# Editing an antibody against a DUF3240 protein

The target was a DUF3240 domain-containing protein from Sphingomonadales. Its site spanned a helix bearing acidic side chains, neighbouring strands and loops, and an arginine-rich stretch at the end of another helix.

Target sequence: MNRVVLRLSCAAGDADTIAEVLRDHLRAPVHLRREEVLGRDFDDAATGERVAGSLARAAIEVELADGQVASAVEAARTARRRLPFRWRTTAVLDGGRVE

Starting antibody Fv: VH: EVQLVESGGGLVQPGGSLRLSCAASGFTFSDYEMNWVRQAPGKGLEWVGEIFPDPPRGTTHYAESVKGRFTISRDDSKNSLYLQMNSLKTEDTAVYYCARADAIYDSSGNDHTYLDPWGQGTTVTVSS VL: DIVMTQTPLSLSVTPGQPASISCKSSQSLTGVFGIIFLNWVLQKPGQSPQRLIYEASNRFSGVPDRFSGSGSGTDFTLKISRVEAEDVGVYYCMQDKRLITFGQGTKLEIK

The two are predicted to dock like this:
């Protein structure tokens, strides 16, 4: 079964909720990072963010089976309460745990 | 001036249906999340649900007490928010407010969501 | 759902005296990035609710500085340093970390 990393970029205020839902859905560790996204004219930006030219976002990452991606994204969609999120997957070529 | 005006309240029997409307003006309605909050007579505020401005129809969430019976919708071309209430119970008797979700951007770059403004409310009475 | 518990539910205060309202949540309202998902809302007699304080301690524009909020995690407090006649109403704490829930409300009256 092919493994991928799902990466979401969501509103910082949704990070706790989306991460928890993904962790519960996949029973897997979820990694969170705060991001400051510099830019203007983002379609997803709140009005105040457009004025400031900076977006407050969170990156959420989890490793999962390729076949689980659709249900994981749907769980995140249902949990989201703020701005839209973006997502992508990247292939995992190899991995392990070292003692 | 940002305004929200609720309408459509009235007297209805248990098991009946009612549709509330909220007319918005003074802001770009299609940019904002909208909420319904209710207040039973002599009681506190109870959140009913929310709808986001994402296409095609807006993502919705509901309080458990109304899930499956109430449906929130929006028509951005009419600057209007709706609450369809089905299978009404006496416990649904309340003043129903619509409220806009707005954000304040703090010095740390965080957005903080809050409800402002609120409409004047419309009264729903569910009684035999 | 996150349960919000306010105490007291009713408060009668002599004008010019302080008032204090407690709000406790069943789960932490502090997110991993330090965002505090606790707001205070005021409903004056015969009026719709109005905004008061965001992120536990920040007054909205137009809110007098006699109002102050504090707290983090699960324990929060709203204080009014000197109660005035226009402060009469019902005060609600509200969380938006999950689906919105309100405390039961605290009715503030003048003696």
């Amino acid at each position: 079964m092919n493994r991928v990393v799902l990466r979401l970029s969501c509103a910082a205020g949704d990070a706790d909720t989306i991460a928890e839902v993904l962790r519960d859905h996949l029973r897997a560790p979820v990694h969170l990072r705060r991001e400051e996204v510099l830019g203007r004219d983002f379609d997803d930006a709140a009005t105040g963010e457009r004025v400031a030219g900076s977006l407050a976002r969170a990156a959420i990452e989890v490793e999962l089976a390729d076949g689980q991606v659709a249900s994981a994204v749907e769980a995140a969609r249902t949990a989201r309460r703020r701005l839209p999120f973006r997502w992508r997957t990247t292939a995992v070529l190899d991995g392990g745990r070292v003692e | 001036e940002v305004q929200l005006v609720e309408s459509g309240g009235g007297l209805v029997q248990p098991g009946g249906s009612l549709r509330l409307s909220c007319a918005a003006s003074g802001f770009t309605f299609s940019d904002y999340e909208m909420n319904w909050v209710r207040q039973a007579p002599g009681k506190g505020l109870e959140w009913v649900g929310e709808i986001f401005p994402d296409p095609p129809r807006g993502t919705t969430h509901y309080a458990e007490s109304v899930k499956g019976r109430f449906t929130i919708s929006r028509d951005d071309s009419k600057n209007s928010l709706y609450l369809q209430m089905n299978s009404l119970k006496t416990e649904d008797t309340a003043v129903y407010y619509c409220a806009r979700a707005d954000a304040i951007y703090d010095s740390s770059g965080n957005d903080h969501t809050y409800l402002d403004p609120w409409g004047q409310g419309t009264t729903v009475t569910v009684s035999s | 759902d996150i349960v919000m518990t306010q105490t007291p539910l009713s408060l009668s205060v002599t004008p010019g005296q302080p008032a204090s309202i407690s709000c406790k949540s069943s789960q932490s309202l502090t997110g991993v990035f330090g965002i505090i998902f606790l707001n205070w809302v005021l409903q004056k007699p015969g009026q719709s609710p109005q905004r008061l304080i965001y992120e536990a301690s920040n007054r909205f524009s137009g809110v007098p500085d006699r109002f102050s909020g504090s707290g983090s995690g699960t324990d929060f407090t709203l204080k009014i340093s000197r109660v005035e006649a226009e402060d009469v109403g019902v005060y609600y704490c509200m969380q938006d970390k999950r689906l919105i829930t309100f405390g039961q409300g605290t009715k503030l009256e003048i003696k």

All structures and outcomes here were computed, not measured. Residues are numbered sequentially along each chain; H: and L: mark the antibody's heavy and light chains, and unprefixed residues belong to the target. Each candidate was compared with the working design, the best so far, and its edits were carried forward only where stated.

## H:Y32K + L:F33V

Predicted affinity fell with H:Y32K + L:F33V. H:Tyr32 had made no consistent contact, whereas L:Phe33 had rested against Ala15, Arg33, Arg34 and Ala58. The candidate could not be placed reliably on the target. Valine may have been too small for that patch, though neither edit was tested alone.

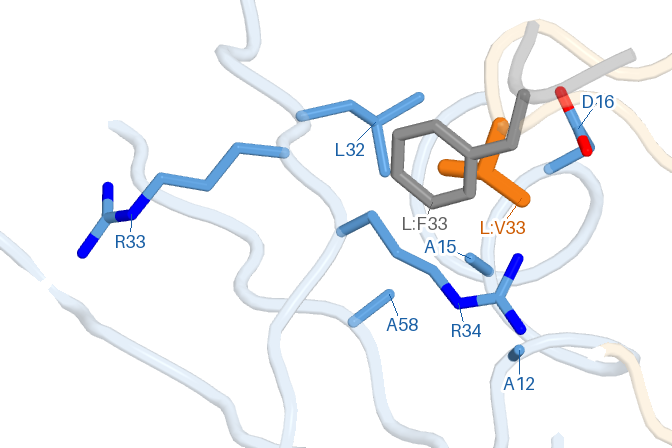
L:F33V is shown near Ala15, Arg33, Arg34 and Ala58, with the old side chain gray, the new one orange and target residues blue. Here and below, any dashes link polar atoms that lie close in one sampled model; some don't hold up in repeat predictions, and the text doesn't count them.

## H:Y105Q + H:G109D

H:Y105Q + H:G109D left predicted affinity about the same. H:Tyr105 had lain against Glu49, while the glutamine only grazed Ala52. H:Asp109 brushed Arg34 and Ala56, as the glycine had. New contacts elsewhere, including a salt bridge from H:Asp31 to Arg50, may have offset the lost packing.

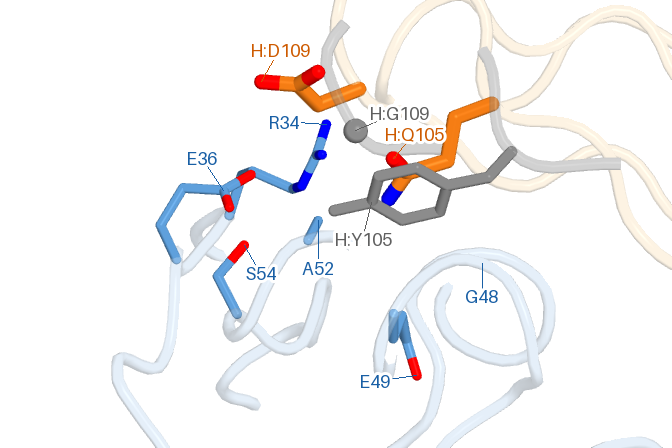
H:Y105Q + H:G109D is shown with Arg34, Glu49 and Ala52.

## H:E33R + H:F52L

The candidate with H:E33R + H:F52L was a better predicted binder and became the working design. H:Leu52 packed against Arg81, as the phenylalanine had. H:Glu33 had scarcely reached Arg81, and its replacement put a positive charge near both Arg81 and Arg82. Like charges normally repel, so these contacts did not explain the gain.

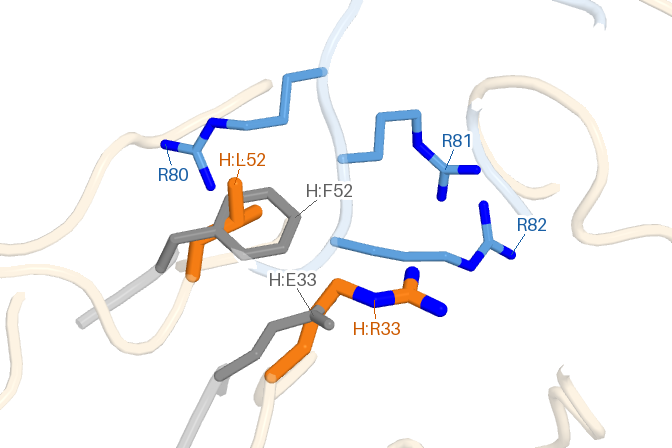
H:E33R + H:F52L is shown beside Arg80, Arg81 and Arg82.

## L:K97Y

With L:K97Y, predicted affinity rose, and the edit was kept. The lysine had leaned on Asp16 without forming a salt bridge. Tyrosine preserved that packing and added a hydrogen bond to Asp16, so a rigid ring with a hydroxyl may have suited this spot better than a flexible charge. Other contacts changed too: H:Asn110 gained a hydrogen bond to Arg34, and H:Thr59 lost one to Arg80.

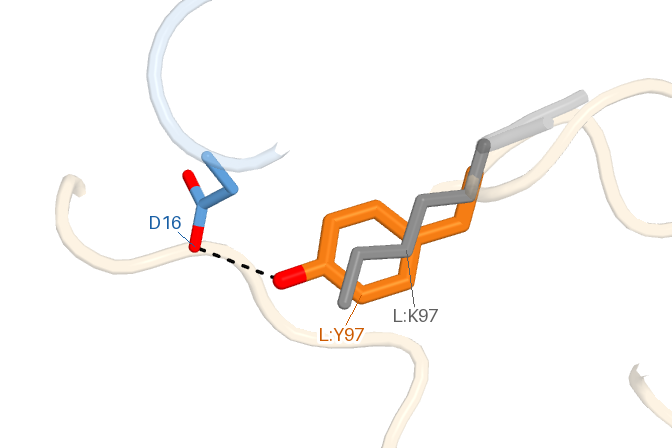
L:K97Y is shown next to Asp16.

## H:E50Y + H:R57E

H:E50Y + H:R57E was predicted to impair binding. H:Glu50 had formed a salt bridge with Arg81, which the tyrosine hardly touched. H:Glu57 relieved a like-charge pairing with Arg77 but also gave up the packing there. The lost salt bridge was a plausible cause, although the pair left this unresolved.

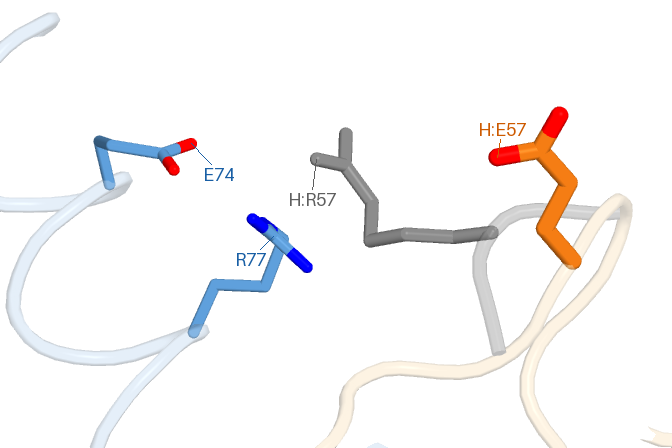
H:R57E is shown with Glu74 and Arg77.

## H:Y105W + L:L99I

Combining H:Y105W + L:L99I gave a poorer predicted binder. H:Tyr105 had covered Gly48 and Glu49, and the larger tryptophan reached Ala46, Glu49 and Leu83. Meanwhile, isoleucine, which branches nearer the backbone, lost most of L:Leu99's packing against Arg81. That loss may have outweighed any benefit of the wider ring.

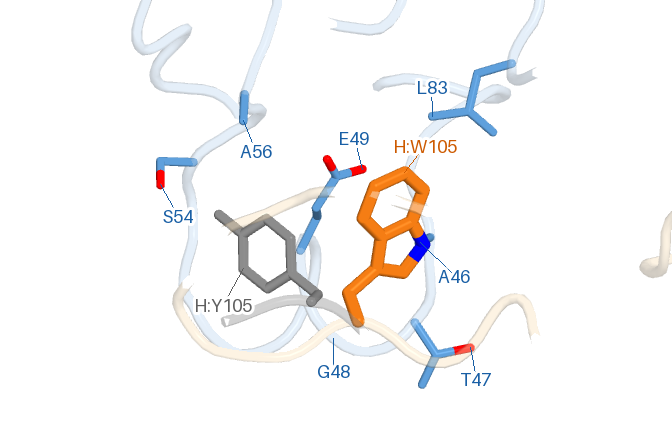
H:Y105W is shown among Ala46, Gly48, Glu49 and Leu83.

## H:T113R + L:F33Y

Predicted affinity fell sharply with H:T113R + L:F33Y. H:Thr113 had hydrogen-bonded to Arg82; arginine instead pressed a like charge against it. L:Tyr33 kept most of the phenylalanine's packing and added hydrogen bonds to the backbone of Arg33 and Arg34. The antibody shifted, and H:Asn110 lost its bond to Arg34. Either repulsion or the need to accommodate the hydroxyl could have been responsible.

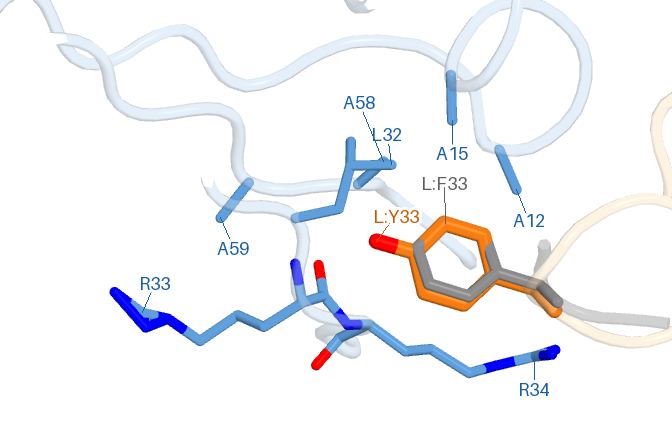
L:F33Y is shown with Ala15, Arg33, Arg34 and Ala58.

## L:V32H + L:D96R

L:V32H + L:D96R made a far poorer predicted binder. L:Val32 had sat against Asp16 and Leu32, and L:Asp96 had formed salt bridges with Arg81 and Arg82. No dependable model of the new complex emerged. Reversing the charge beside those arginines was a likely liability, though the bulkier histidine may also have contributed.

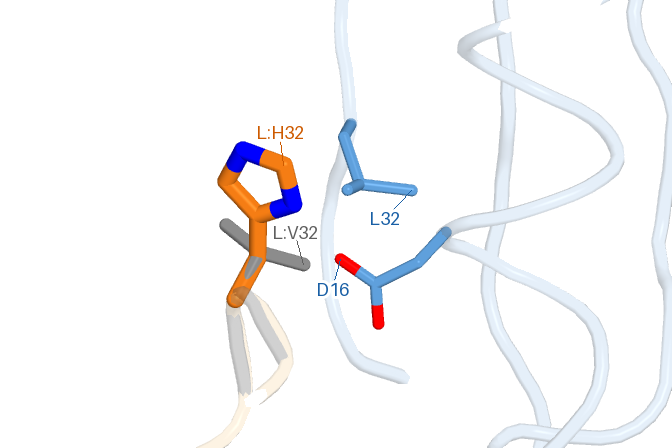
L:V32H is shown beside Asp16 and Leu32.

## L:R98K

L:R98K made little difference to predicted binding. Lysine retained the arginine's salt bridge with Glu20 but dropped its hydrogen bond to Thr17, suggesting that this bond was dispensable while the charge pair remained.

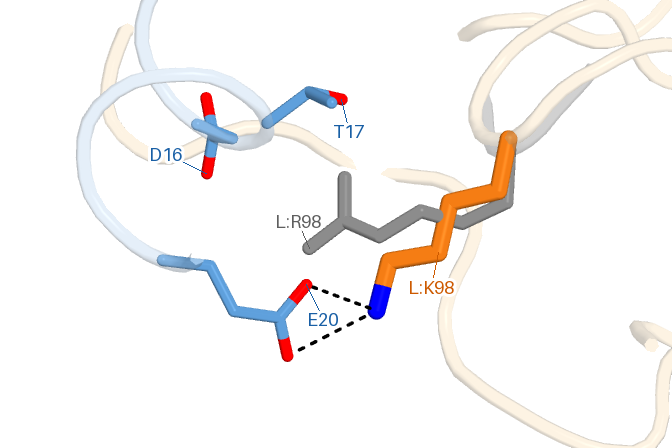
L:R98K is shown with Asp16, Thr17 and Glu20.

## H:R33Y + L:G31K

H:R33Y + L:G31K was predicted to impair binding severely. Tyrosine kept H:Arg33's hydrogen bond to the Arg81 backbone, added one to the Arg82 backbone and removed the like charge. L:Lys31 settled against Asp16, which the glycine had only skimmed. These local changes did not explain the drop. Losses elsewhere might have: the L:Asp96 salt bridge and H:Leu52 packing with Arg81, and the L:Tyr97 hydrogen bond to Asp16.

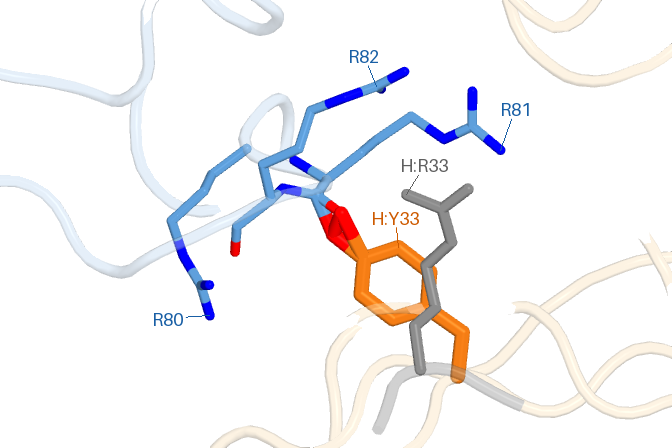
H:R33Y is shown near Arg80, Arg81 and Arg82.

## L:I35L

Predicted affinity held roughly steady with L:I35L. Both isomers packed against Ala12, so this small hydrophobic contact seemed indifferent to where the side chain branched.

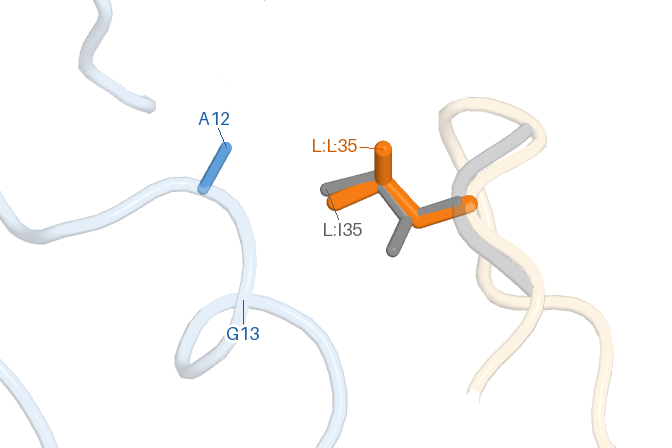
L:I35L is shown beside Ala12 and Gly13.

## H:S108Y + L:R98K

The candidate carrying H:S108Y + L:R98K was predicted to bind about as well as the working design. The backbone of H:Ser108 had hydrogen-bonded to Arg34, whereas tyrosine merely brushed Ala56. L:Lys98 again held Glu20 and let go of Thr17. Since L:R98K had been neutral alone, the tyrosine appeared to be tolerated too.

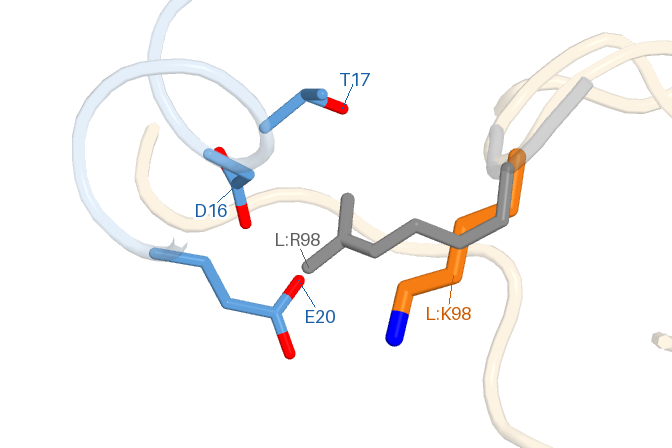
L:R98K is shown near Asp16, Thr17 and Glu20.

## H:E50Q

With H:E50Q, predicted affinity fell steeply. Glutamine is about the size of glutamate but uncharged, and the salt bridge with Arg81 gave way to no stable contact. The antibody moved, with H:Leu52 leaving Arg81 for Thr78. This lone edit suggested that the negative charge anchored the interface, consistent with the earlier loss in the candidate containing H:E50Y.

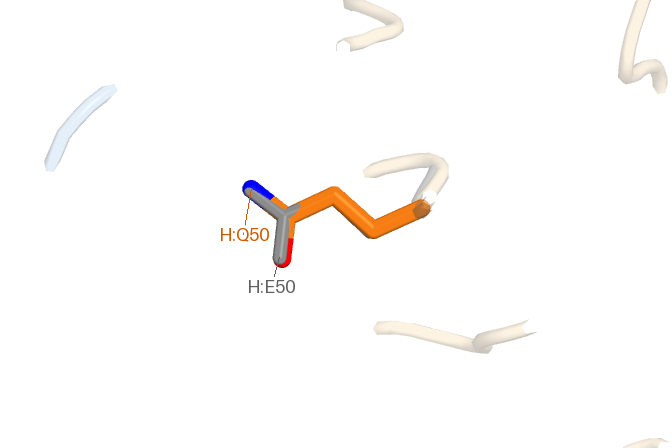
H:E50Q is shown with the old antibody laid onto the new pose and no target residue near enough to draw.

## H:P55R + H:D111E

H:P55R + H:D111E was predicted to improve binding, and both edits entered the working design. Neither H:Pro55 nor its replacement made a lasting contact. H:Asp111 had only grazed Gly13 and Arg82, while glutamate, one methylene longer, packed against Leu83.

Elsewhere, H:Gly109 formed a backbone-to-backbone hydrogen bond with Ala56, H:Tyr105 reached Leu55, and Arg77 exchanged its like-charged neighbour H:Arg57 for a salt bridge with H:Asp54. The gain could have come from glutamate's reach, from a loop freed of a proline, or both.

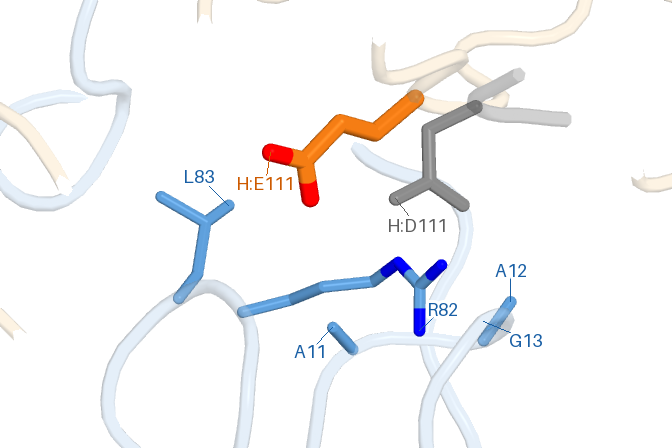
H:D111E is shown with Gly13, Arg82 and Leu83.

## H:D31I + L:F33E

A much poorer predicted binder resulted from H:D31I + L:F33E. H:Asp31 had made only glancing contact with Ala46, but L:Phe33 had nestled among Ala12, Ala15, Arg33, Arg34 and Ala58. The candidate's position on the target was uncertain. Putting a charge against those alanines, and losing the ring, was probably costly.

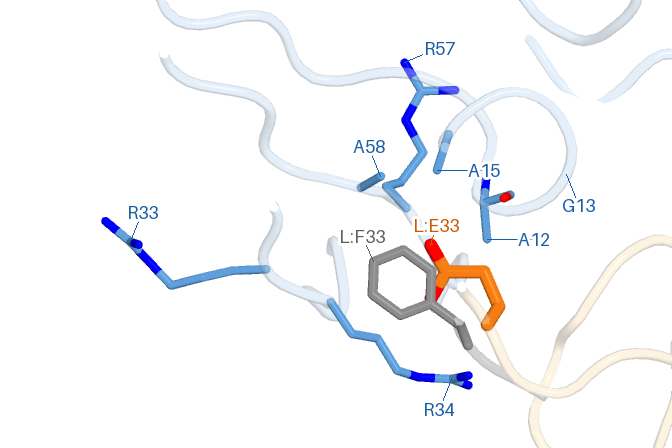
L:F33E is shown laid onto the earlier design's pose, near Ala12, Ala15, Arg33, Arg34 and Ala58.

## H:D31Y + L:D96Q

Predicted affinity fell for H:D31Y + L:D96Q. H:Tyr31 lost the aspartate's faint contact with Ala46. L:Gln96 preserved its backbone hydrogen bonds to Arg81 and Arg82 but could not form the salt bridges, which suggested that the charge mattered. Contacts from H:Asp54, H:Glu111 and H:Thr113 also disappeared.

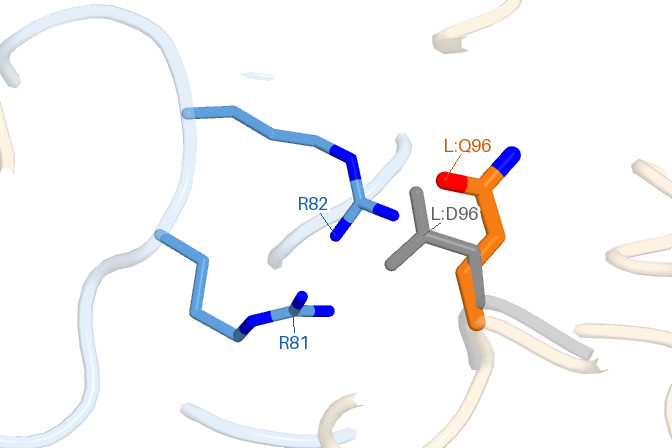
L:D96Q is shown beside Arg81 and Arg82.

## L:D96R + L:Y97F

L:D96R + L:Y97F was predicted to impair binding greatly. L:Arg96 replaced the salt bridges to Arg81 and Arg82 with a like charge near Arg82. L:Phe97 still lay against Asp16 but lacked the hydroxyl to hydrogen-bond with it. L:Ile35 and L:Phe37 also lost packing against Ala12 and Arg82, respectively. Both edits plausibly contributed.

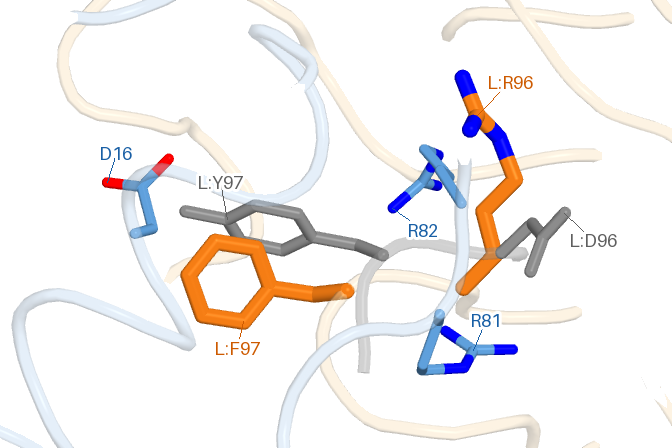
L:D96R + L:Y97F is shown with Asp16, Arg81 and Arg82.

## H:E33R + H:F52L + H:P55R + H:D111E + L:K97Y

The best design overall carried these five edits. It was a far better predicted binder than the start, with an interface modelled at moderate confidence.

Final antibody Fv: VH: EVQLVESGGGLVQPGGSLRLSCAASGFTFSDYRMNWVRQAPGKGLEWVGEILPDRPRGTTHYAESVKGRFTISRDDSKNSLYLQMNSLKTEDTAVYYCARADAIYDSSGNEHTYLDPWGQGTTVTVSS VL: DIVMTQTPLSLSVTPGQPASISCKSSQSLTGVFGIIFLNWVLQKPGQSPQRLIYEASNRFSGVPDRFSGSGSGTDFTLKISRVEAEDVGVYYCMQDYRLITFGQGTKLEIK

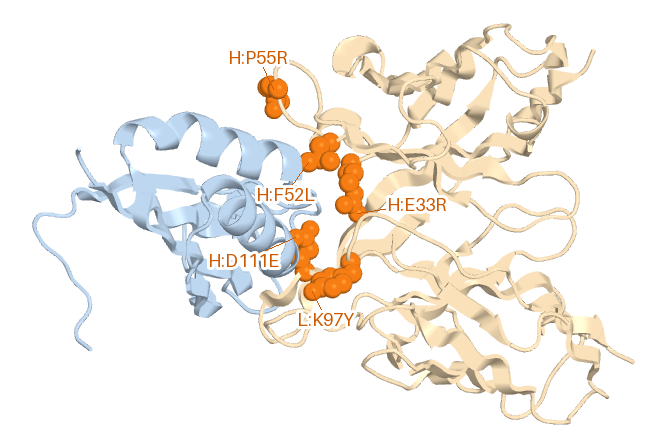
The whole final complex is shown with the target pale blue, the antibody pale orange and side chains that differ from the start as orange spheres.

## What this target wants from a binder

The predictions favored acidic side chains facing Arg81 and Arg82. The evidence was clearest for H:Glu50, and every candidate that replaced L:Asp96 also fared worse, though always alongside another edit. H:Arg33 was an exception to simple charge matching, favored together with H:Leu52. H:Glu111, reaching Leu83, was likewise favored as a pair with H:Arg55.

Along the acidic helix and nearby strands, the predictions favored tyrosine's ring and hydroxyl at L:Tyr97 and, on evidence from paired edits, the plain aromatic ring of L:Phe33. Lysine could stand in for L:Arg98 opposite Glu20, and leucine for L:Ile35 against Ala12.

They argued against neutralizing H:Glu50 and, less directly, against neutralizing or reversing L:Asp96, putting arginine in place of H:Thr113, or making L:Phe33 small or charged.